Designing a minibinder against a BON domain-containing protein

The target is a BON domain-containing protein from Chloroflexota.

Target sequence, possibly one domain of the protein: MFYQIKIEGHLSPLWEIEFEGLTITLEDSGETLLTGPVVDQAALHGLLKKIRDLGLPLVSAARLRPDQSEDSE

Starting binder sequence: SDRKIRRAVRREIRENPREAEANLSRLYGQAQVMLRRSQGRLRRNREAGDVENAASVQAAVDFVRAVLRIVQAALDRLRAQ

Predicted complex (target, then binder):
């Protein structure tokens, strides 16, 4: 399963060392995206708990699916 | 762990030698903010008697302290060159 997790503020990409295979993308809006595979719901819960414990302000978490473009019709 | 942090720091210096000090300084500053926030959360959990969440947050505090220690040592070496 792929997730996109958004955090308020810009987080250095070097923090990828703590976020097991997630890619850090910095948005011009001043937010950070953590994007990548999350193997199951338990892994997602652990990731969100880590974000909370580190005091990172969570904005959203959304599951990405490979074919989500409905507008292509 | 300390080994993962050291590896990432060494990789940054190896791969981005002209930008490494700036990048590590940015990382250090973010770690300072994380430490303040996680210490505040630890205090609140302890005051509420939330033993499990306090233990979890203590682990986060310990990790951030390791980042600060390792990155500071690397910055000291870079600035001495």
């Amino acid at each position: 399963m792929f997730y996109q997790i958004k955090i308020e503020g810009h987080l250095s990409p070097l923090w990828e060392i703590e976020f097991e295979g997630l890619t850090i993308t910095l948005e011009d809006s001043g937010e950070t995206l953590l994007t990548g595979p999350v193997v199951d719901q338990a892994a997602l819960h652990g990731l969100l708990k880590k974000i909370r414990d580190l005091g990172l302000p969570l904005v959203s978490a959304a599951r990405l699916r490979p074919d989500q473009s409905e507008d292509s019709e | 762990s300390d080994r993962k942090i050291r590896r990432a720091v060494r990789r940054e210096i190896r791969e981005n030698p002209r930008e490494a000090e700036a990048n590590l300084s940015r990382l250090y500053g973010q770690a300072q903010v994380m430490l303040r926030r996680s210490q505040g959360r630890l205090r609140r959990n302890r005051e509420a008697g939330d033993v499990e969440n306090a233990a979890s947050v203590q682990a986060a505090v310990d990790f951030v302290r390791a980042v600060l220690r390792i990155v500071q040592a690397a910055l000291d070496r870079l600035r001495a060159q």

All structures and binding outcomes described here are computed predictions, not measurements.

Design 1. The binder takes leucine in place of Ile5, on helix 1, and tryptophan in place of Gln30, on helix 2. It ranks far worse than the starting design, which remains the current lead. Ile5 only grazes target Ile17, but Gln30 hydrogen bonds to the target's Trp15 and to the backbone of His10 and Ser12. Tryptophan cannot both donate and accept hydrogen bonds as an amide does, making it the likelier cause, though no reliable bound arrangement is predicted to confirm this.

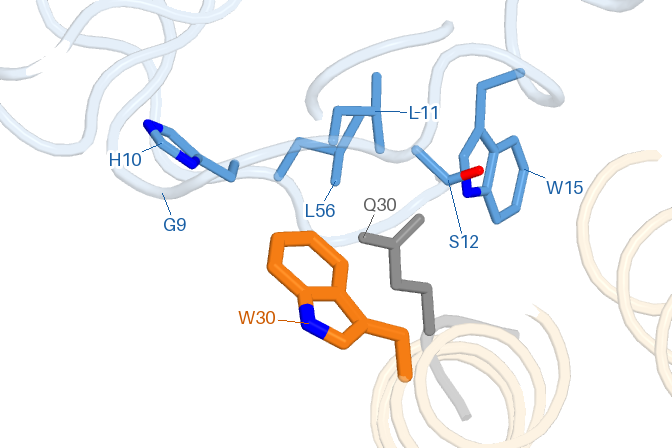
Tryptophan in place of Gln30 near target His10, Ser12 and Trp15, with the old side chain gray, the new one orange and target residues blue. Only one of the repeated predictions is pictured each time, with dashes for its possible hydrogen bonds; some don't hold up in repeat predictions, and the text doesn't count them.

Design 2. Helix 2 receives tyrosine in place of Met34 and serine in place of Arg41, and the design ranks far worse. Met34 rests against target Trp15 and Leu56. Tyrosine also reaches Leu11, Gly55 and Pro57, but binder Val67 loses contact with Trp15. The short serine gives up Arg41's packing and backbone hydrogen bond with target Arg52. Either crowding by the ring or the missing arginine could be responsible.

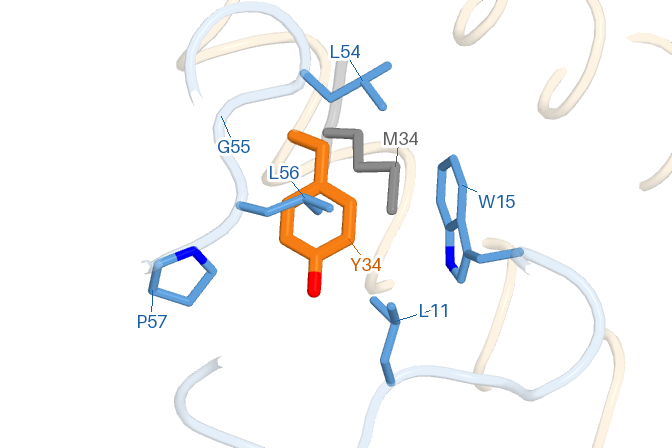
Tyrosine in place of Met34, with target Leu11, Trp15, Leu56 and Pro57.

Design 3. With lysine in place of Glu19, on helix 2, the design ranks about the same, and the current lead stays. Neither side chain makes a lasting contact with the target, which probably explains why even a charge reversal matters so little.

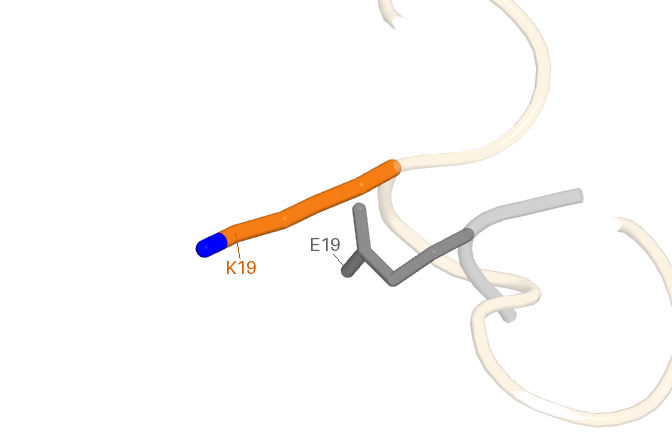
Lysine in place of Glu19, with no target residue close enough to draw.

Design 4. Alanine in place of Gln30 comes with asparagine in place of Ser56, on helix 3. The pair ranks far worse. Alanine keeps none of the glutamine's contacts, and neighbouring Ala31 comes away from target Trp15. Where Ser56 hydrogen bonds to target Asp53, asparagine only brushes Asp53 and Lys49. Both a larger and a smaller residue at position 30 have now accompanied a steep drop, suggesting that the amide matters, although neither is tested alone.

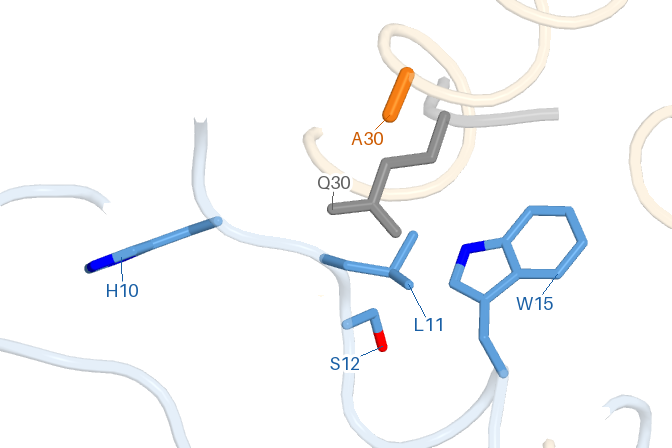
Alanine in place of Gln30, with target His10, Leu11, Ser12 and Trp15.

Design 5. The replacements are isoleucine in place of Met34 and, on helix 3, threonine in place of Ala60. The design ranks about level with the current lead and is not kept. Isoleucine preserves the hydrophobic contacts with target Trp15 and Leu56, threonine stays against Asp53, and both reach Leu54. Binder Ser38 gains a hydrogen bond to the Asp53 backbone, while binder Val67 leaves Trp15. These modest changes may balance out.

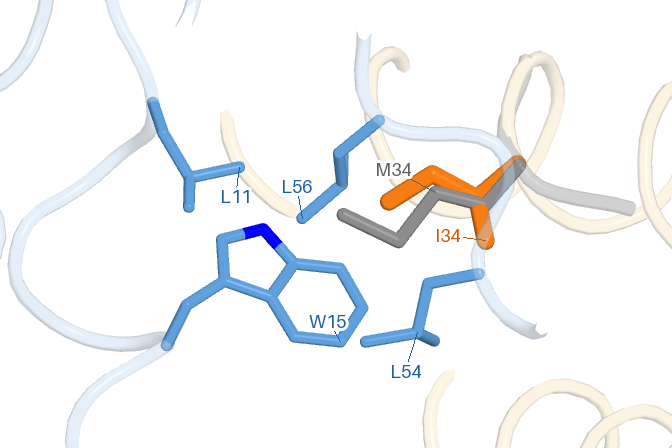
Isoleucine in place of Met34, among target Leu11, Trp15, Leu54 and Leu56.

Design 6. Glutamate in place of Gln32, on helix 2, is combined with proline in place of Ala73, on helix 3. This ranks better and becomes the current lead, carrying both replacements forward. Neither position has a stable target contact before or after, so the contacts do not explain the gain. Proline tends to bend or break a helix and might adjust helix 3, but that is conjecture.

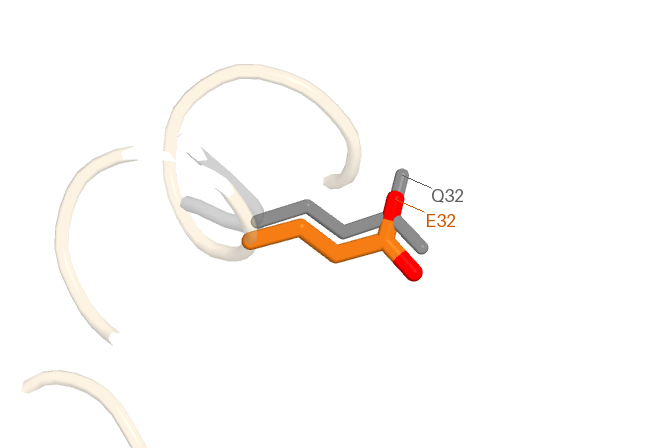
Glutamate in place of Gln32, with no target residue near enough to show.

Design 7. A single replacement on helix 3, tyrosine in place of Asn53, ranks far worse than the current lead. The binder's asparagine hydrogen bonds to target Arg52, whereas tyrosine simply lies against it. Because nothing else is replaced, the drop belongs to this position. A compact polar group seems to suit this charged spot better than a broad ring.

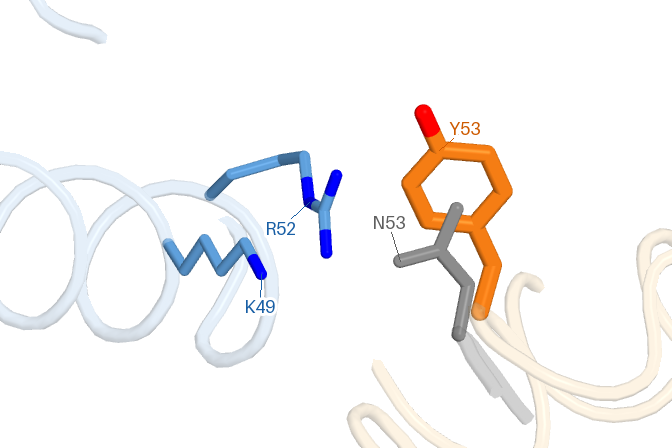
Tyrosine in place of Asn53, beside target Lys49 and Arg52.

Design 8. The binder has glutamine in place of Met34 and leucine in place of Ala60, and ranks far worse. Glutamine still meets target Trp15 and Leu56, but brings a polar amide to hydrophobic partners. Leucine extends beyond target Asp53 and Leu54 to the charged Glu18 and Lys50. Although some contacts appear elsewhere, binder Glu12 leaves target Leu14, and binder Gln30 loses its Leu11 contact and its hydrogen bond to Trp15. The added bulk may shift the binder on its site.

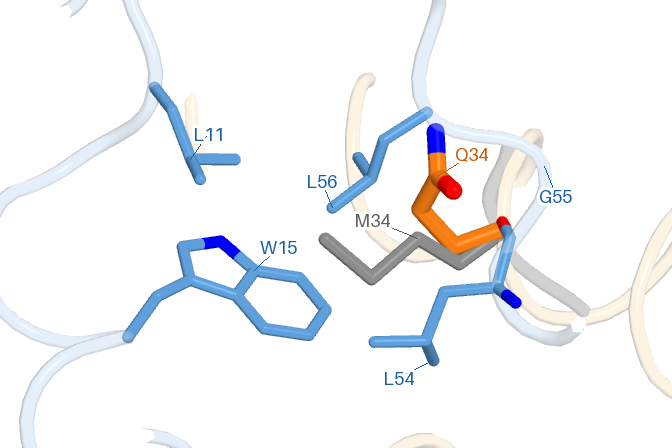
Glutamine in place of Met34, with target Trp15, Leu54 and Leu56.

Design 9. Aspartate in place of Glu12, on helix 1, together with aspartate in place of Ser56, ranks worse. Position 12 still touches target Leu14. Asp56 forms a salt bridge with target Lys49, but sets a negative charge beside target Asp53, the serine's hydrogen bond partner. Binder Asn53 also loses its bond to target Arg52. Repulsion and the lost bonds plausibly outweigh the new bridge.

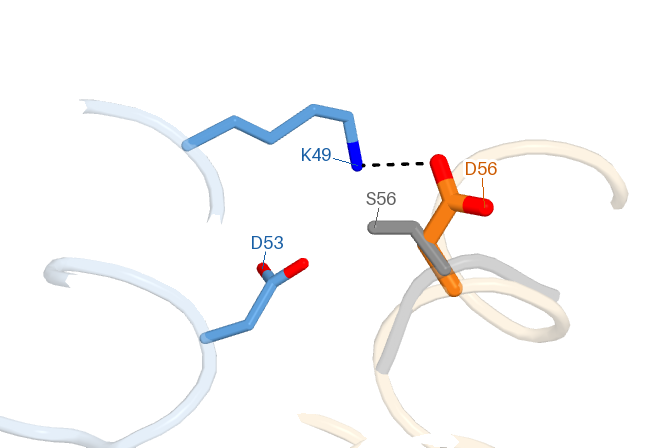
Aspartate in place of Ser56, near target Lys49 and Asp53.

Design 10. On its own, isoleucine in place of Ser38, on helix 2, ranks far worse. Serine only skims target Asp53. Isoleucine presses against target Leu54, while binder Val57 loses Asp53 and binder Ala60 loses Leu54. The branched side chain appears to hold helix 3 off the target, so a residue with little contact may still need to be small.

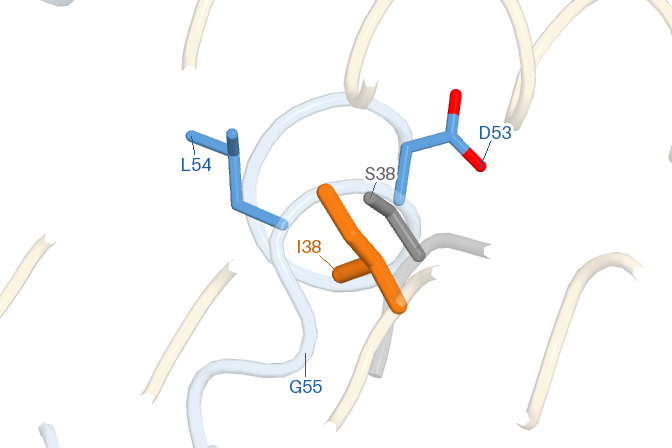
Isoleucine in place of Ser38, with target Asp53, Leu54 and Gly55.

Design 11. Helix 3 takes tyrosine in place of Phe63. The ranking is essentially unchanged, and phenylalanine stays. Both rings lie against target Trp15 and Glu18. Tyrosine loses target Ile17, which binder Ala8 picks up, and binder Ala60 slips off Leu54. The hydroxyl seems tolerated, perhaps because the aromatic contact with Trp15 survives.

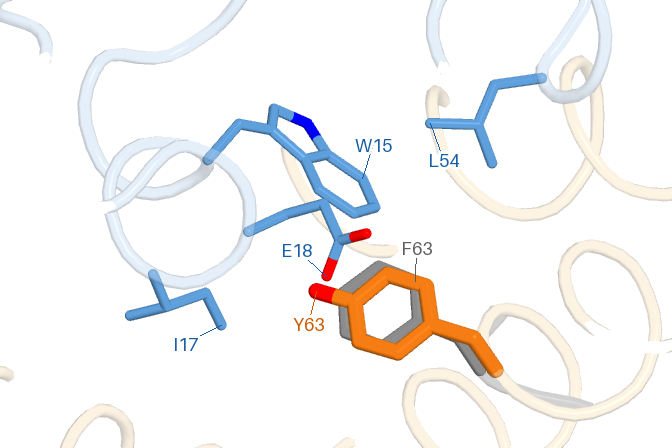
Tyrosine in place of Phe63, with target Trp15, Ile17 and Glu18.

Design 12. With tyrosine in place of Met34 and tyrosine in place of Arg37, both on helix 2, the design ranks far worse. Tyr34 adds target Leu11 to the methionine's partners. Tyr37 touches target Leu54 and Gly55 but lacks arginine's hydrogen bond to the Gly55 backbone. Binder Arg41 also loses its bond to the Arg52 backbone. New contacts from binder Ser38 and Ser56 apparently cannot compensate, and the effects of the two rings cannot be separated.

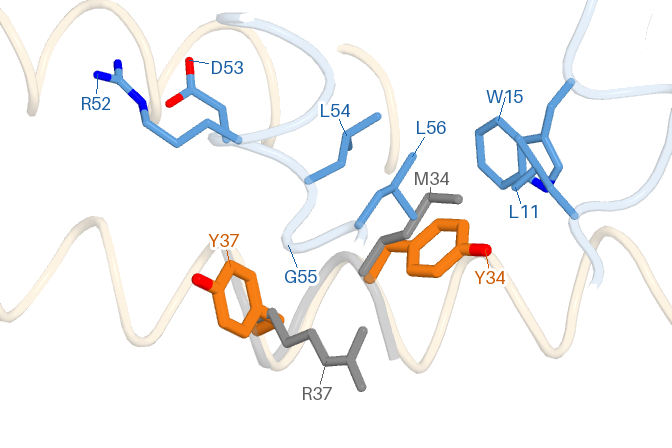
Tyrosines in place of Met34 and Arg37, with target Leu11, Trp15 and Arg52 through Leu56.

Design 13. Glutamine in place of Ala31 and tyrosine in place of Arg41, both on helix 2, together rank far worse. In the current lead, Ala31 sits against target Trp15 and Arg41 hydrogen bonds to the backbone of target Arg52. The new complex is too uncertain for its contacts to be read. Glutamine may not fit beside the tryptophan, or tyrosine may fail to replace the arginine's bond.

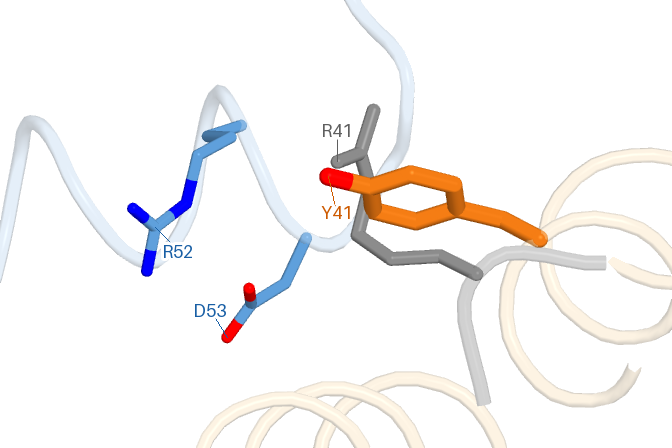
Tyrosine in place of Arg41, beside target Arg52 and Asp53.

Design 14. This design has glutamate in place of Lys4, on helix 1, and threonine in place of Val64, on helix 3. It ranks worse. The lysine's salt bridge with target Glu20 gives way to two negative charges close together. Position 64 only grazes target Leu54 either way, so the charge reversal is the likelier cause, though threonine could also disturb the binder's own packing.

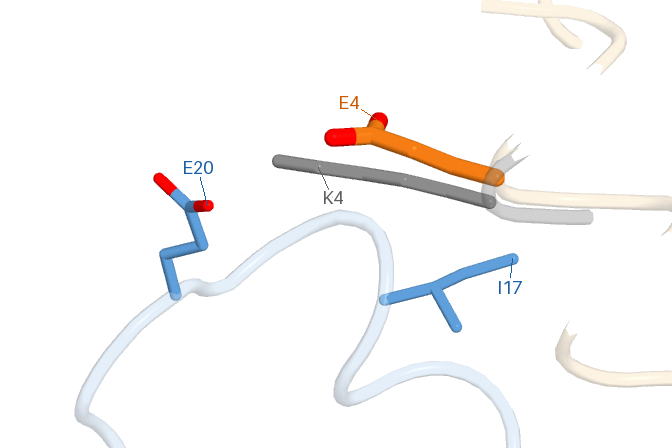
Glutamate in place of Lys4, near target Ile17 and Glu20.

Design 15. Proline in place of Ser38, paired with glycine in place of Ala60, ranks far worse. Ser38 lies at the edge of target Asp53, and Ala60 rests on Asp53 and Leu54. No dependable placement on the target emerges for the new design. Proline lacks the backbone hydrogen a helix uses and glycine adds flexibility, so both contact helices may be destabilised.

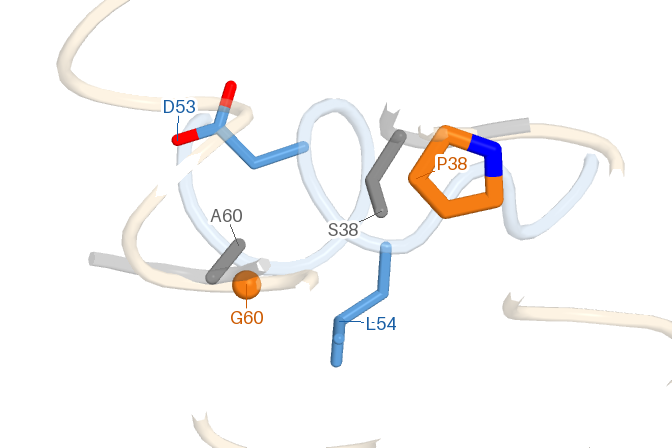
Proline in place of Ser38 and glycine in place of Ala60, with target Asp53 and Leu54.

Design 16. Helix 3 receives alanine in place of Val57. The design ranks better and becomes the current lead. Valine sits against target Asp53, which alanine hardly reaches. Binder Arg41 now meets Asp53 and forms a salt bridge with it, giving up its bond to the Arg52 backbone. Binder Met34 gains target Leu54 as Ala60 loses it. Trimming the valine probably makes room for a partner better suited to the aspartate's charge.

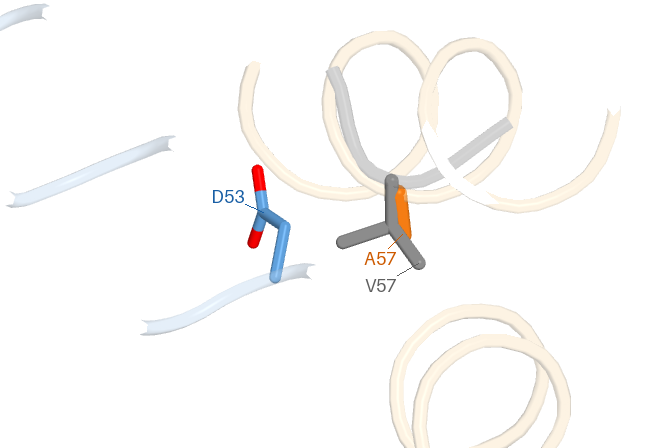
Alanine in place of Val57, beside target Asp53.

Design 17. Arginine in place of Lys4 comes with isoleucine in place of Met34, and the result ranks far worse. Arginine keeps the salt bridge with target Glu20 and adds a hydrogen bond to the Ile17 backbone. Isoleucine retains target Trp15 and Leu54 and adds Leu56, while binder Arg41 regains its backbone bond. These contacts do not account for the drop. Isoleucine is tolerated in design 5, so the cause may be the arginine or the isoleucine's different surroundings.

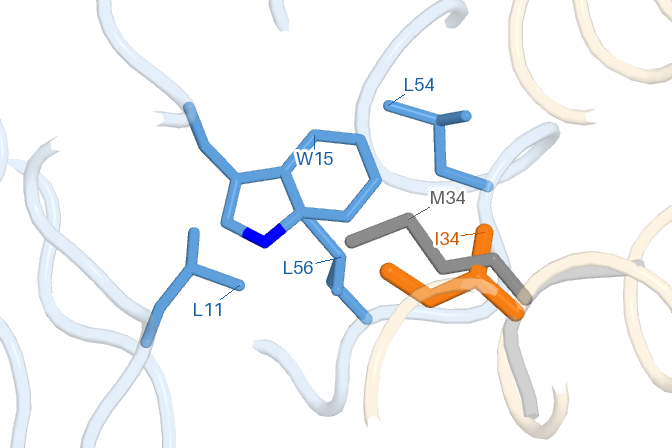
Isoleucine in place of Met34, with target Leu11, Trp15, Leu54 and Leu56.

Design 18. Helix 2 takes isoleucine in place of Arg26 and phenylalanine in place of Leu27. The design ranks better, and both replacements are kept. Arg26 has no lasting target contact, and isoleucine just brushes target Ser12. Phenylalanine covers target Leu14 and Trp15 as leucine does, but its flat ring may fit them more closely. Binder Met34 also recovers target Leu56, and Arg41 its bond to the Arg52 backbone. Neither replacement can be credited alone.

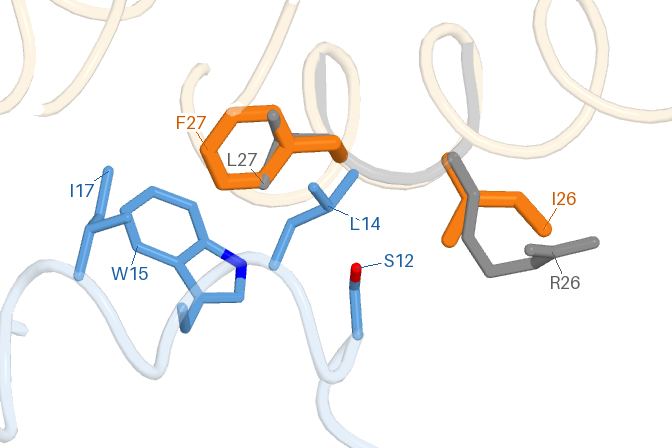
Isoleucine in place of Arg26 and phenylalanine in place of Leu27, with target Ser12, Leu14, Trp15 and Ile17.

Design 18 is the best overall. It carries Ile26, Phe27, Glu32, Ala57 and Pro73, ranks far better than the starting design, and has a confidently predicted interface.

Final binder sequence: SDRKIRRAVRREIRENPREAEANLSIFYGQAEVMLRRSQGRLRRNREAGDVENAASAQAAVDFVRAVLRIVQPALDRLRAQ

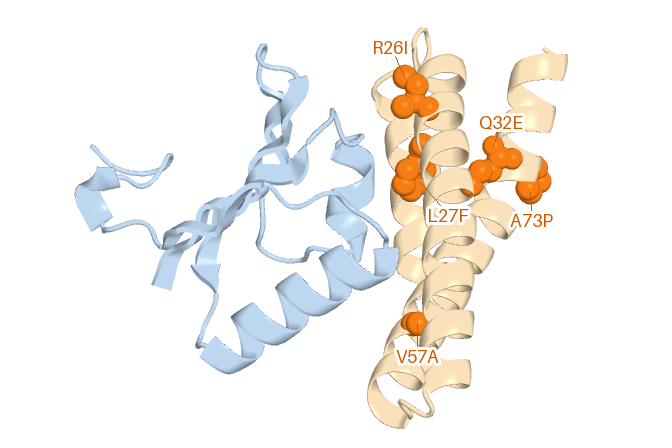
The whole final complex, with the target pale blue, the binder pale orange and side chains that differ from the start as orange spheres.

The predictions favor a binder that surrounds target Trp15 with nonpolar side chains: phenylalanine at 27, alanine at 31, flexible methionine at 34, an aromatic ring at 63 and valine at 67. Around this patch they favor polar groups that bond to the target's backbone, with Gln30 reaching His10 and Ser12, Arg37 reaching Gly55, and Arg41 reaching Arg52. The binder's compact Asn53 and Ser56 hydrogen bond to target Arg52 and Asp53. Opposite charges complete the modelled interface, pairing binder Lys4, Arg41 and Glu52 with target Glu20, Asp53 and Lys49, respectively.

Near target Asp53 and Leu54, the predictions favor small side chains at binder positions 38, 57 and 60. Single replacements give the clearest warnings, against bulk at 38 and a ring at 53. Paired replacements more tentatively argue against removing Gln30 or either backbone-bonding arginine, tyrosine or glutamine at 34, negative charge at 4 or 56, and helix-breaking residues at 38 and 60. Extra contacts alone are a poor guide, and the better-ranked designs keep the Trp15 patch covered and the polar groups around it paired.